# Fitting a nanobody to the helices and loops of a polyketide synthase

Greasy side chains on an open protein surface need cover, yet any polar groups buried along with them need hydrogen-bond partners to replace water. This site, on a fungal polyketide synthase from leotiomyceta (possibly a single domain), posed that problem with methionines and prolines set among glycines, serines and an arginine. No binder was made or tested, and all structures and binding effects here are predictions.

Target sequence: MSAPIPVIVCGAMKGMANLVRTKMLPEYDVIYAGYNIAQSKHEVPQIISGNPPPPVSLHTQLGSNDFTVPPRAIITGGGYSEEMFQELYQDCIKACGSKENIPVPFFRASREITTRLAAEGNGPVPSSSEYPAAITERLKNKLKEAGIGPGIEGHGTGSNGEISFF

Starting nanobody: QVQLQESGGGLVQAGGSLRLSCAASGRTDWIYRMGWFRQAPGKEREFVAAVDLFSGSTYNADSVKGRFTISRDNAKNTVSLQMNSLKPEDTAVYYCAALALDSGPVDEFQYWGQGTQVTVSS

Predicted structure:
Amino acid sequence: MSAPIPVIVCGAMKGMANLVRTKMLPEYDVIYAGYNIAQSKHEVPQIISGNPPPPVSLHTQLGSNDFTVPPRAIITGGGYSEEMFQELYQDCIKACGSKENIPVPFFRASREITTRLAAEGNGPVPSSSEYPAAITERLKNKLKEAGIGPGIEGHGTGSNGEISFF
Amino acid sequence: QVQLQESGGGLVQAGGSLRLSCAASGRTDWIYRMGWFRQAPGKEREFVAAVDLFSGSTYNADSVKGRFTISRDNAKNTVSLQMNSLKPEDTAVYYCAALALDSGPVDEFQYWGQGTQVTVSS
């Protein structure tokens, strides 16, 4: 019944990005499903600061690239090291003018959480065929905890450039 | 770190077959793609085949499509390259490569084996 919640996903591999995009439905529409870290560093700050590049010029064409419905979150996959994430994040701050002006929260896939879950027998490792479904479910649960989901009125706590791990 | 060890190279007659294997060791949990490249003397290294570990999807260069098949064994962290209908132009050093989520730009293979020689005689 409710329309899917638009989100931005920044990944490192096209195949993984597309699997995550399809598994995020029906609750979430990954309108931008990036798979090139360097290009997303260039493109995403322009999108979230209200200056999206022409959709056909974006490196990814997996999602709709329709930013007329504003995204509610930015997600980075496990391929983002701390350095890679911080470069993207700082460019978003610069493009928006301040952290407080970033209109959405960030959600980071945690390599440490993945490692811990696998060691406990409670989750797959990235090399497993079960990993795309598992990481997507962790993301959905975290988004719901933050108040971002179909049928959830209002806004999640600590939006505006806040960073959470899943 | 990830270490890669190739095996199975050698000399074979044109039209024959050879099977290469690559074993990954170390921090293999973060590998999401493994593949094969080759380099003939005086030429640039070229892509041959790869497999995505998280999906099983495979990719082949056009020059080997229909002749070479990449496969994986999840339990052993190994990939194999079955090479059929071999031609003299397949003569090269074949390198195993792995792409992992643990560092750097992740759109390029980061870990490489030492290579194994394949020689196809006419």

Numbering runs sequentially along each chain, without antibody conventions. Each round was compared with the parent sequence, the best design up to that point.

## CDR1 and the methionine patch

The first round paired R33K in the binder's CDR1 with F54I in CDR2. R33 had rested on target M13, while F54 covered M13, G15, M16, L19 and P132. Predicted affinity fell sharply, and no reliable pose emerged. Isoleucine may have covered this broad patch poorly, though the lysine could equally have been responsible.

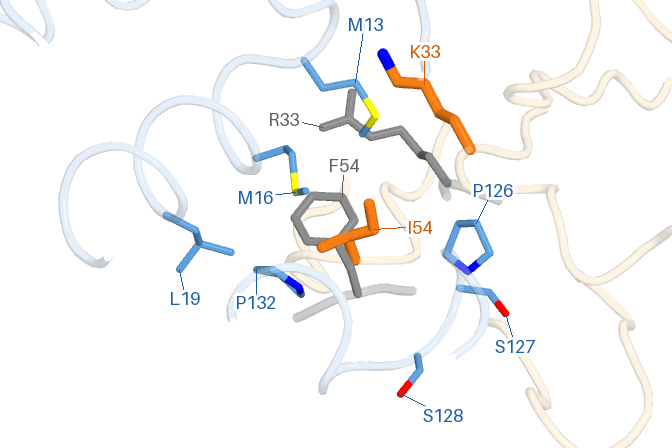
F54I and R33K near target M13, M16 and L19, with old side chains gray, new ones orange and target residues blue. Throughout, dashed lines are the polar contacts of just the one model drawn; the description keeps to bonds found in a majority of the models.

Round two tried D29E and I31L. Binder D29 had lain against target V125 and shared a backbone hydrogen bond with S127, which I31 only grazed. The modelled complex showed impaired binding. Its geometry was uncertain, leaving open why such conservative swaps mattered.

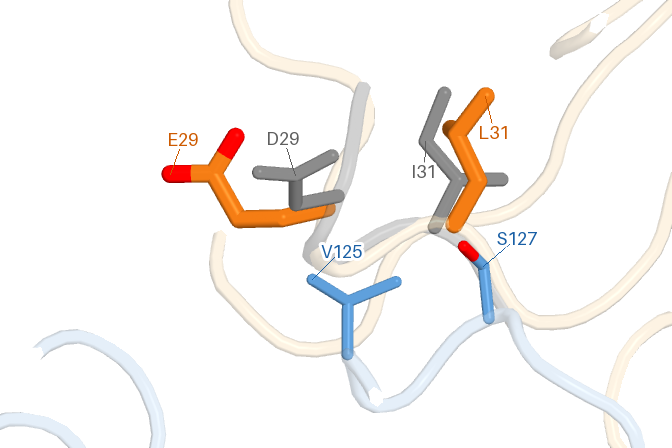
D29E and I31L beside target V125 and S127.

Round three combined D29H, at that same V125 and S127 contact, with R33Y, next to target M13. This was likely a much poorer binder than the parent sequence. Both swaps replaced charges with rings, but without a dependable pose neither could be singled out.

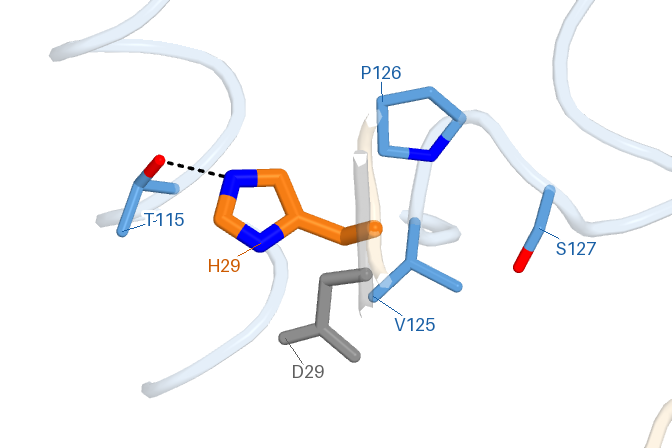
D29H with target T115, V125, P126 and S127.

In round four, R33Y accompanied F54Y, changing the binder's arginine and phenylalanine that shared target M13. Computed binding was far weaker. The complex was poorly defined, so any role for the added hydroxyls remained unknown.

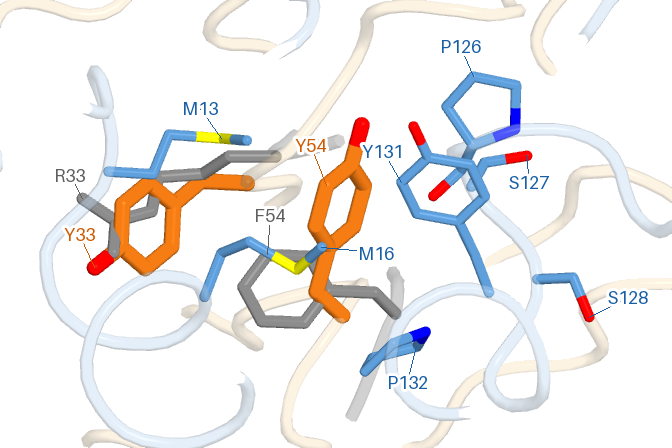
F54Y and R33Y near target M13, M16 and P132.

## CDR2, CDR3 and the center of the site

Round five put R33Y, beside M13, together with D102N in CDR3, where the aspartate had brushed target R111. If these swaps were made, binding would probably be severely compromised. Again no trustworthy pose appeared. R33Y had now fared badly with three different partners, casting suspicion on it.

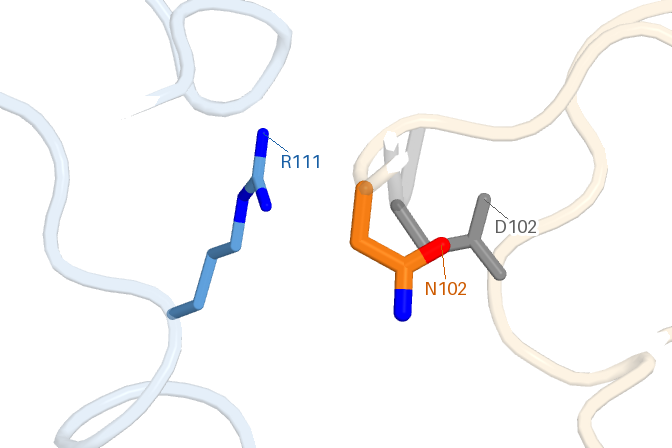
D102N beside target R111.

Round six joined F54Y, on the methionine patch, to V106P in CDR3, where valine had touched target A12. The pair was predicted to favor binding and entered the parent sequence. Y54 gave up M13 but kept G15, M16, L19 and P132, and hydrogen-bonded to the M16 backbone. P106 held A12 and also reached I37. A ring with a satisfied polar tip and wider nonpolar contact could each have helped. Evidently tyrosine was acceptable here, pointing further toward R33Y in round four.

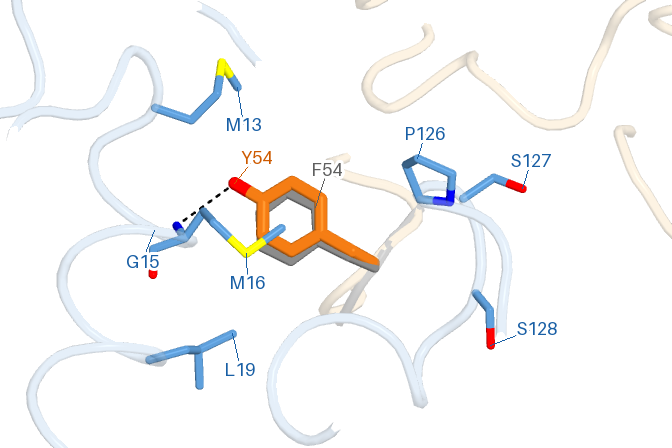
F54Y with target G15, M16 and L19.

Round seven made Y32L in CDR1 and L53P in CDR2, whose old side chains had met target M13 and S127 respectively. Predicted affinity improved greatly, and both were carried forward. L32 now spanned M13 and P126, while P53 stayed on S127. Binder L101, already against target G79 and P126, added G78 but lost a backbone hydrogen bond to R111. Leucine may have fitted better between the nonpolar side chains, and proline may have stiffened CDR2, but their contributions were not separated.

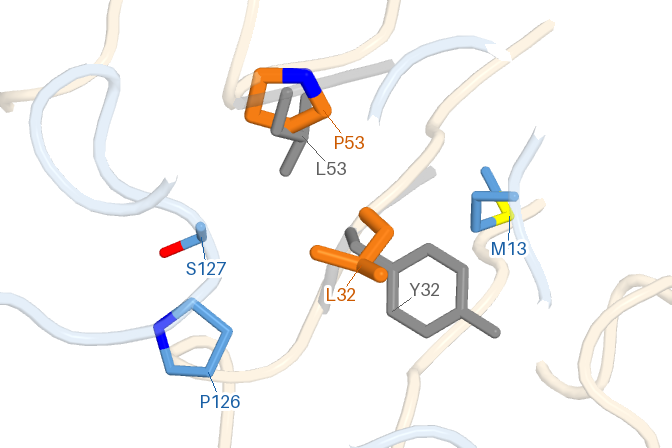
Y32L and L53P with target M13, P126 and S127.

## Along the target's V125–S127 loop

Round eight introduced D29W and R33E. In this parent sequence D29 lay on target V125 with an additional backbone hydrogen bond to S127, and R33 scarcely reached M13. The complex was expected to show badly impaired binding, and it could not be placed reliably. Either a bulky indole against the loop or the charge reversal might have been responsible.

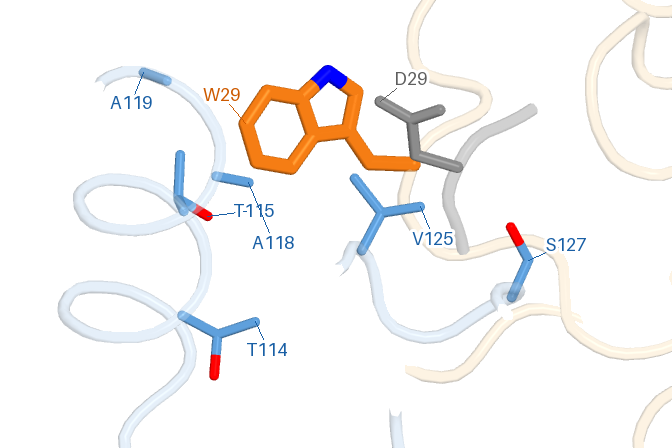
D29W near target T114, T115, V125 and S127.

Round nine tried L32P and P53A, altering the binder's contacts with M13 and P126 and with S127. The result was likely far inferior to the parent sequence, with no credible pose. Proline could have distorted CDR1 while alanine loosened CDR2.

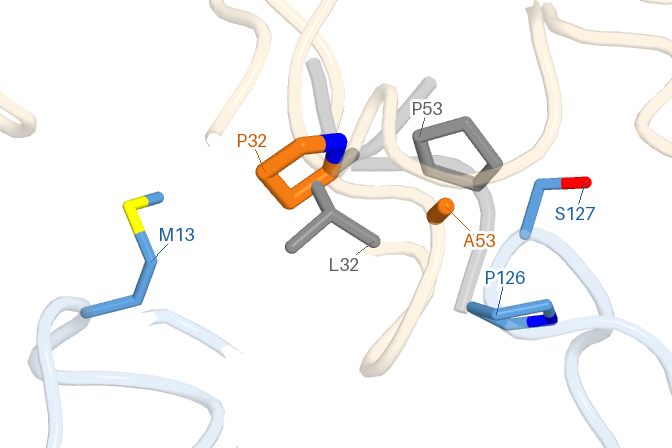
L32P and P53A with target M13, P126 and S127.

Round ten changed only the leucine bridging target M13 and P126, with L32R. Modelled binding was weaker. Arginine kept M13 but lost P126, suggesting that a long, charged side chain suited this nonpolar spot less well.

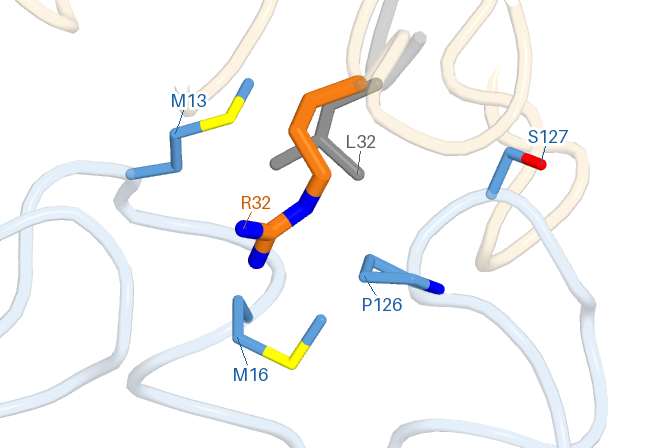
L32R near target M13, M16 and P126.

Round eleven made I31H, at a binder residue that only skimmed target S127. This swap would probably compromise binding heavily, and it yielded no settled pose. So slight a contact did not explain the loss; perhaps isoleucine supported the shape of CDR1.

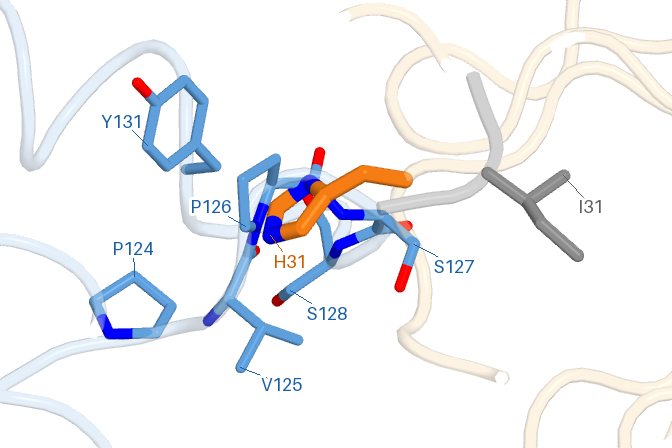
I31H, laid onto the earlier design's pose, near target V125, P126 and S127.

## Between M13, M16 and P126

Round twelve combined R33F, at the fringe of target M13, with Y54N, replacing the ring that lay over G15, M16 and L19 and bonded to the M16 backbone. The pair strongly disfavored predicted binding, and the arrangement was unresolved. Asparagine offered too little surface to imitate tyrosine, a plausible cause, although R33 was lost as well.

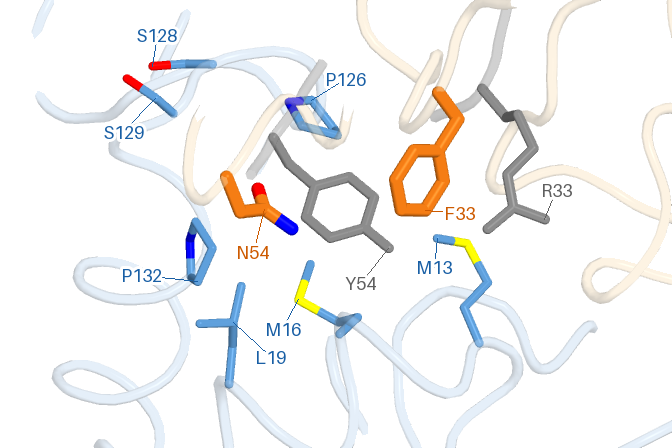
Y54N and R33F near target M13, M16 and L19.

Round thirteen paired D29E, against target V125 and S127, with L32F, between M13 and P126. Computed affinity was greatly reduced. E29 kept V125 and the backbone-to-backbone bond but lost the additional bond to S127. F32 added M16 to the leucine's contacts, while binder L101 regained its bond to R111 and left G78. The larger side chains may have shifted the binder from its better seating despite the new contacts.

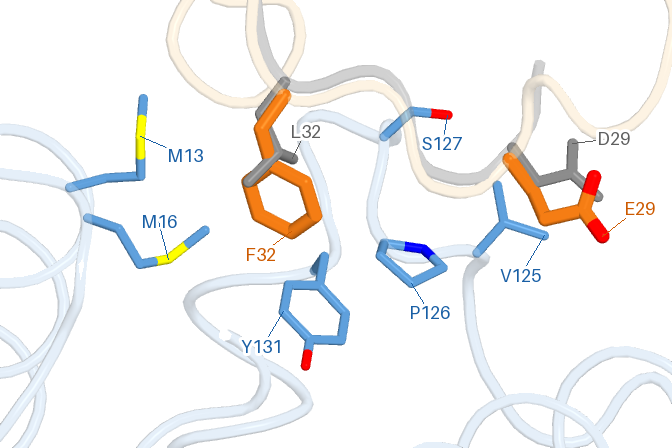
D29E and L32F with target M13, M16, V125, P126 and S127.

Round fourteen tried L32I alone, at the same M13 and P126 contact. The modelled complex showed improved binding, and I32 joined the parent sequence. Its partners were unchanged, so they offered no explanation. Branching nearer the backbone may have given a snugger fit or a steadier loop.

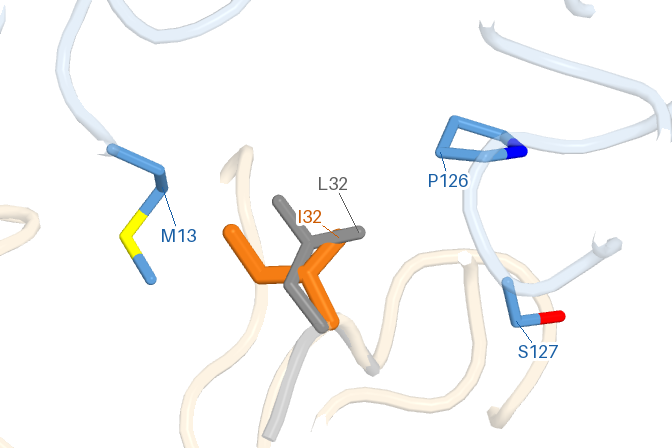
L32I with target M13, P126 and S127.

## The flanks of the interface

Round fifteen made T28L in CDR1, where threonine had been in marginal contact with target S127. It was likely on par with the parent sequence and was not kept. Leucine remained just as peripheral, presumably burying little extra surface.

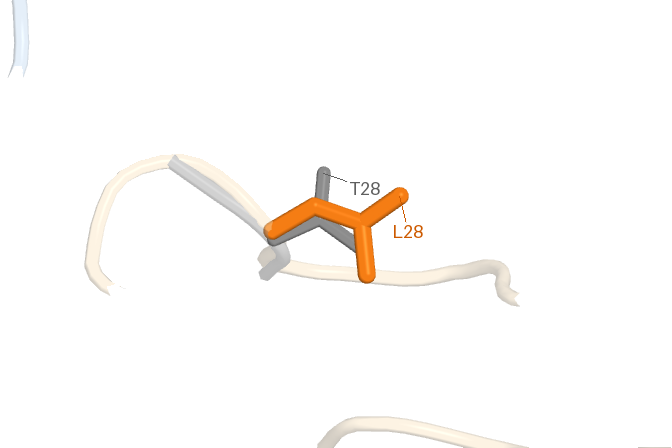
T28L, with no target residue close enough to be drawn.

Round sixteen used D29G to remove the side chain that leaned on target V125, at the residue hydrogen-bonded to S127. Predicted binding was much weaker, with no dependable pose. Glycine could still make backbone bonds, so aspartate's side chain probably mattered through packing or by holding the backbone in position.

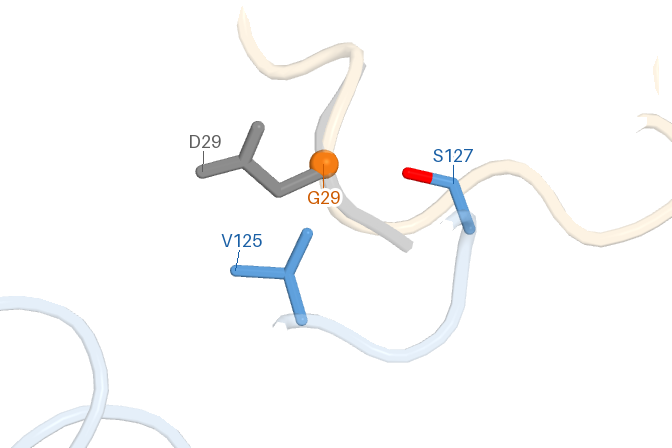
D29G, laid onto the earlier design's pose, beside target V125 and S127.

Round seventeen brought D102Y and G104F into CDR3. Binder D102 by then sat against target R111, and G104 just reached M84. These swaps would probably damage binding substantially. Y102 touched G78 and R111, F104 settled on M84, and binder P106 exchanged A12 for M84. The added contacts may not have repaid the loss of an acid near arginine or of a flexible glycine.

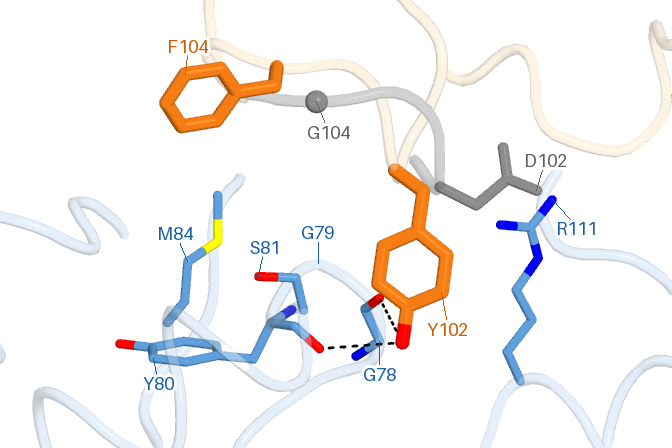
D102Y and G104F near target G78, M84 and R111.

Round eighteen combined R33K, at the edge of target M13, with Y54F, where tyrosine covered G15, M16, L19 and P132 and bonded to the M16 backbone. The pair was computed to disfavor binding strongly, and no reliable complex formed. Phenylalanine could not supply that hydrogen bond, but it had supported a defined pose in the starting design, so losing R33 was also suspect.

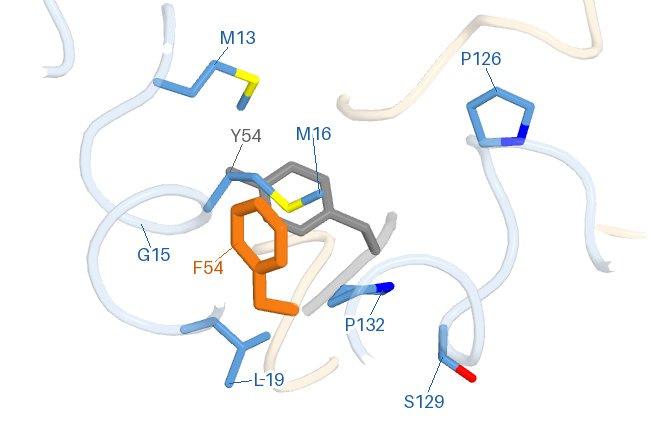
Y54F near target G15, M16, L19 and P132.

## What the target asks of a binder

The best design came from round fourteen and carried Y32I, L53P, F54Y and V106P. It was predicted to bind far better than the start, with a confidently modelled interface.

Final nanobody: QVQLQESGGGLVQAGGSLRLSCAASGRTDWIIRMGWFRQAPGKEREFVAAVDPYSGSTYNADSVKGRFTISRDNAKNTVSLQMNSLKPEDTAVYYCAALALDSGPPDEFQYWGQGTQVTVSS

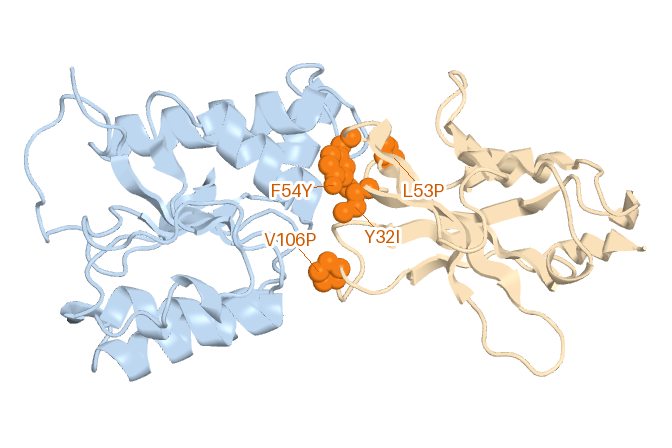
The final complex, with the target pale blue, the binder pale orange and side chains differing from the start as orange spheres.

The predictions favored a compact, branched hydrocarbon at binder position 32, between target M13 and P126, with isoleucine ahead of leucine and leucine ahead of arginine. They favored tyrosine at 54, covering the M16 patch and bonding to its backbone, and prolines at 53 and 106, against S127 and against A12 and I37. Those three each arrived with another swap, so their individual worth remained uncertain.

Binder D29 anchored the V125–S127 loop, and every variant replacing it was predicted to bind less well. W30, against target R111, T114 and P126, and L101, against G78, G79 and P126, also carried the interface, though neither was varied.

The predictions argued against aromatic bulk at 102 and 104 together, and against disturbing I31 or R33, although R33 was never changed alone. Leucine at 28 brought no gain. Overall, they favored close-fitting side chains and preserved backbone hydrogen bonds over added size.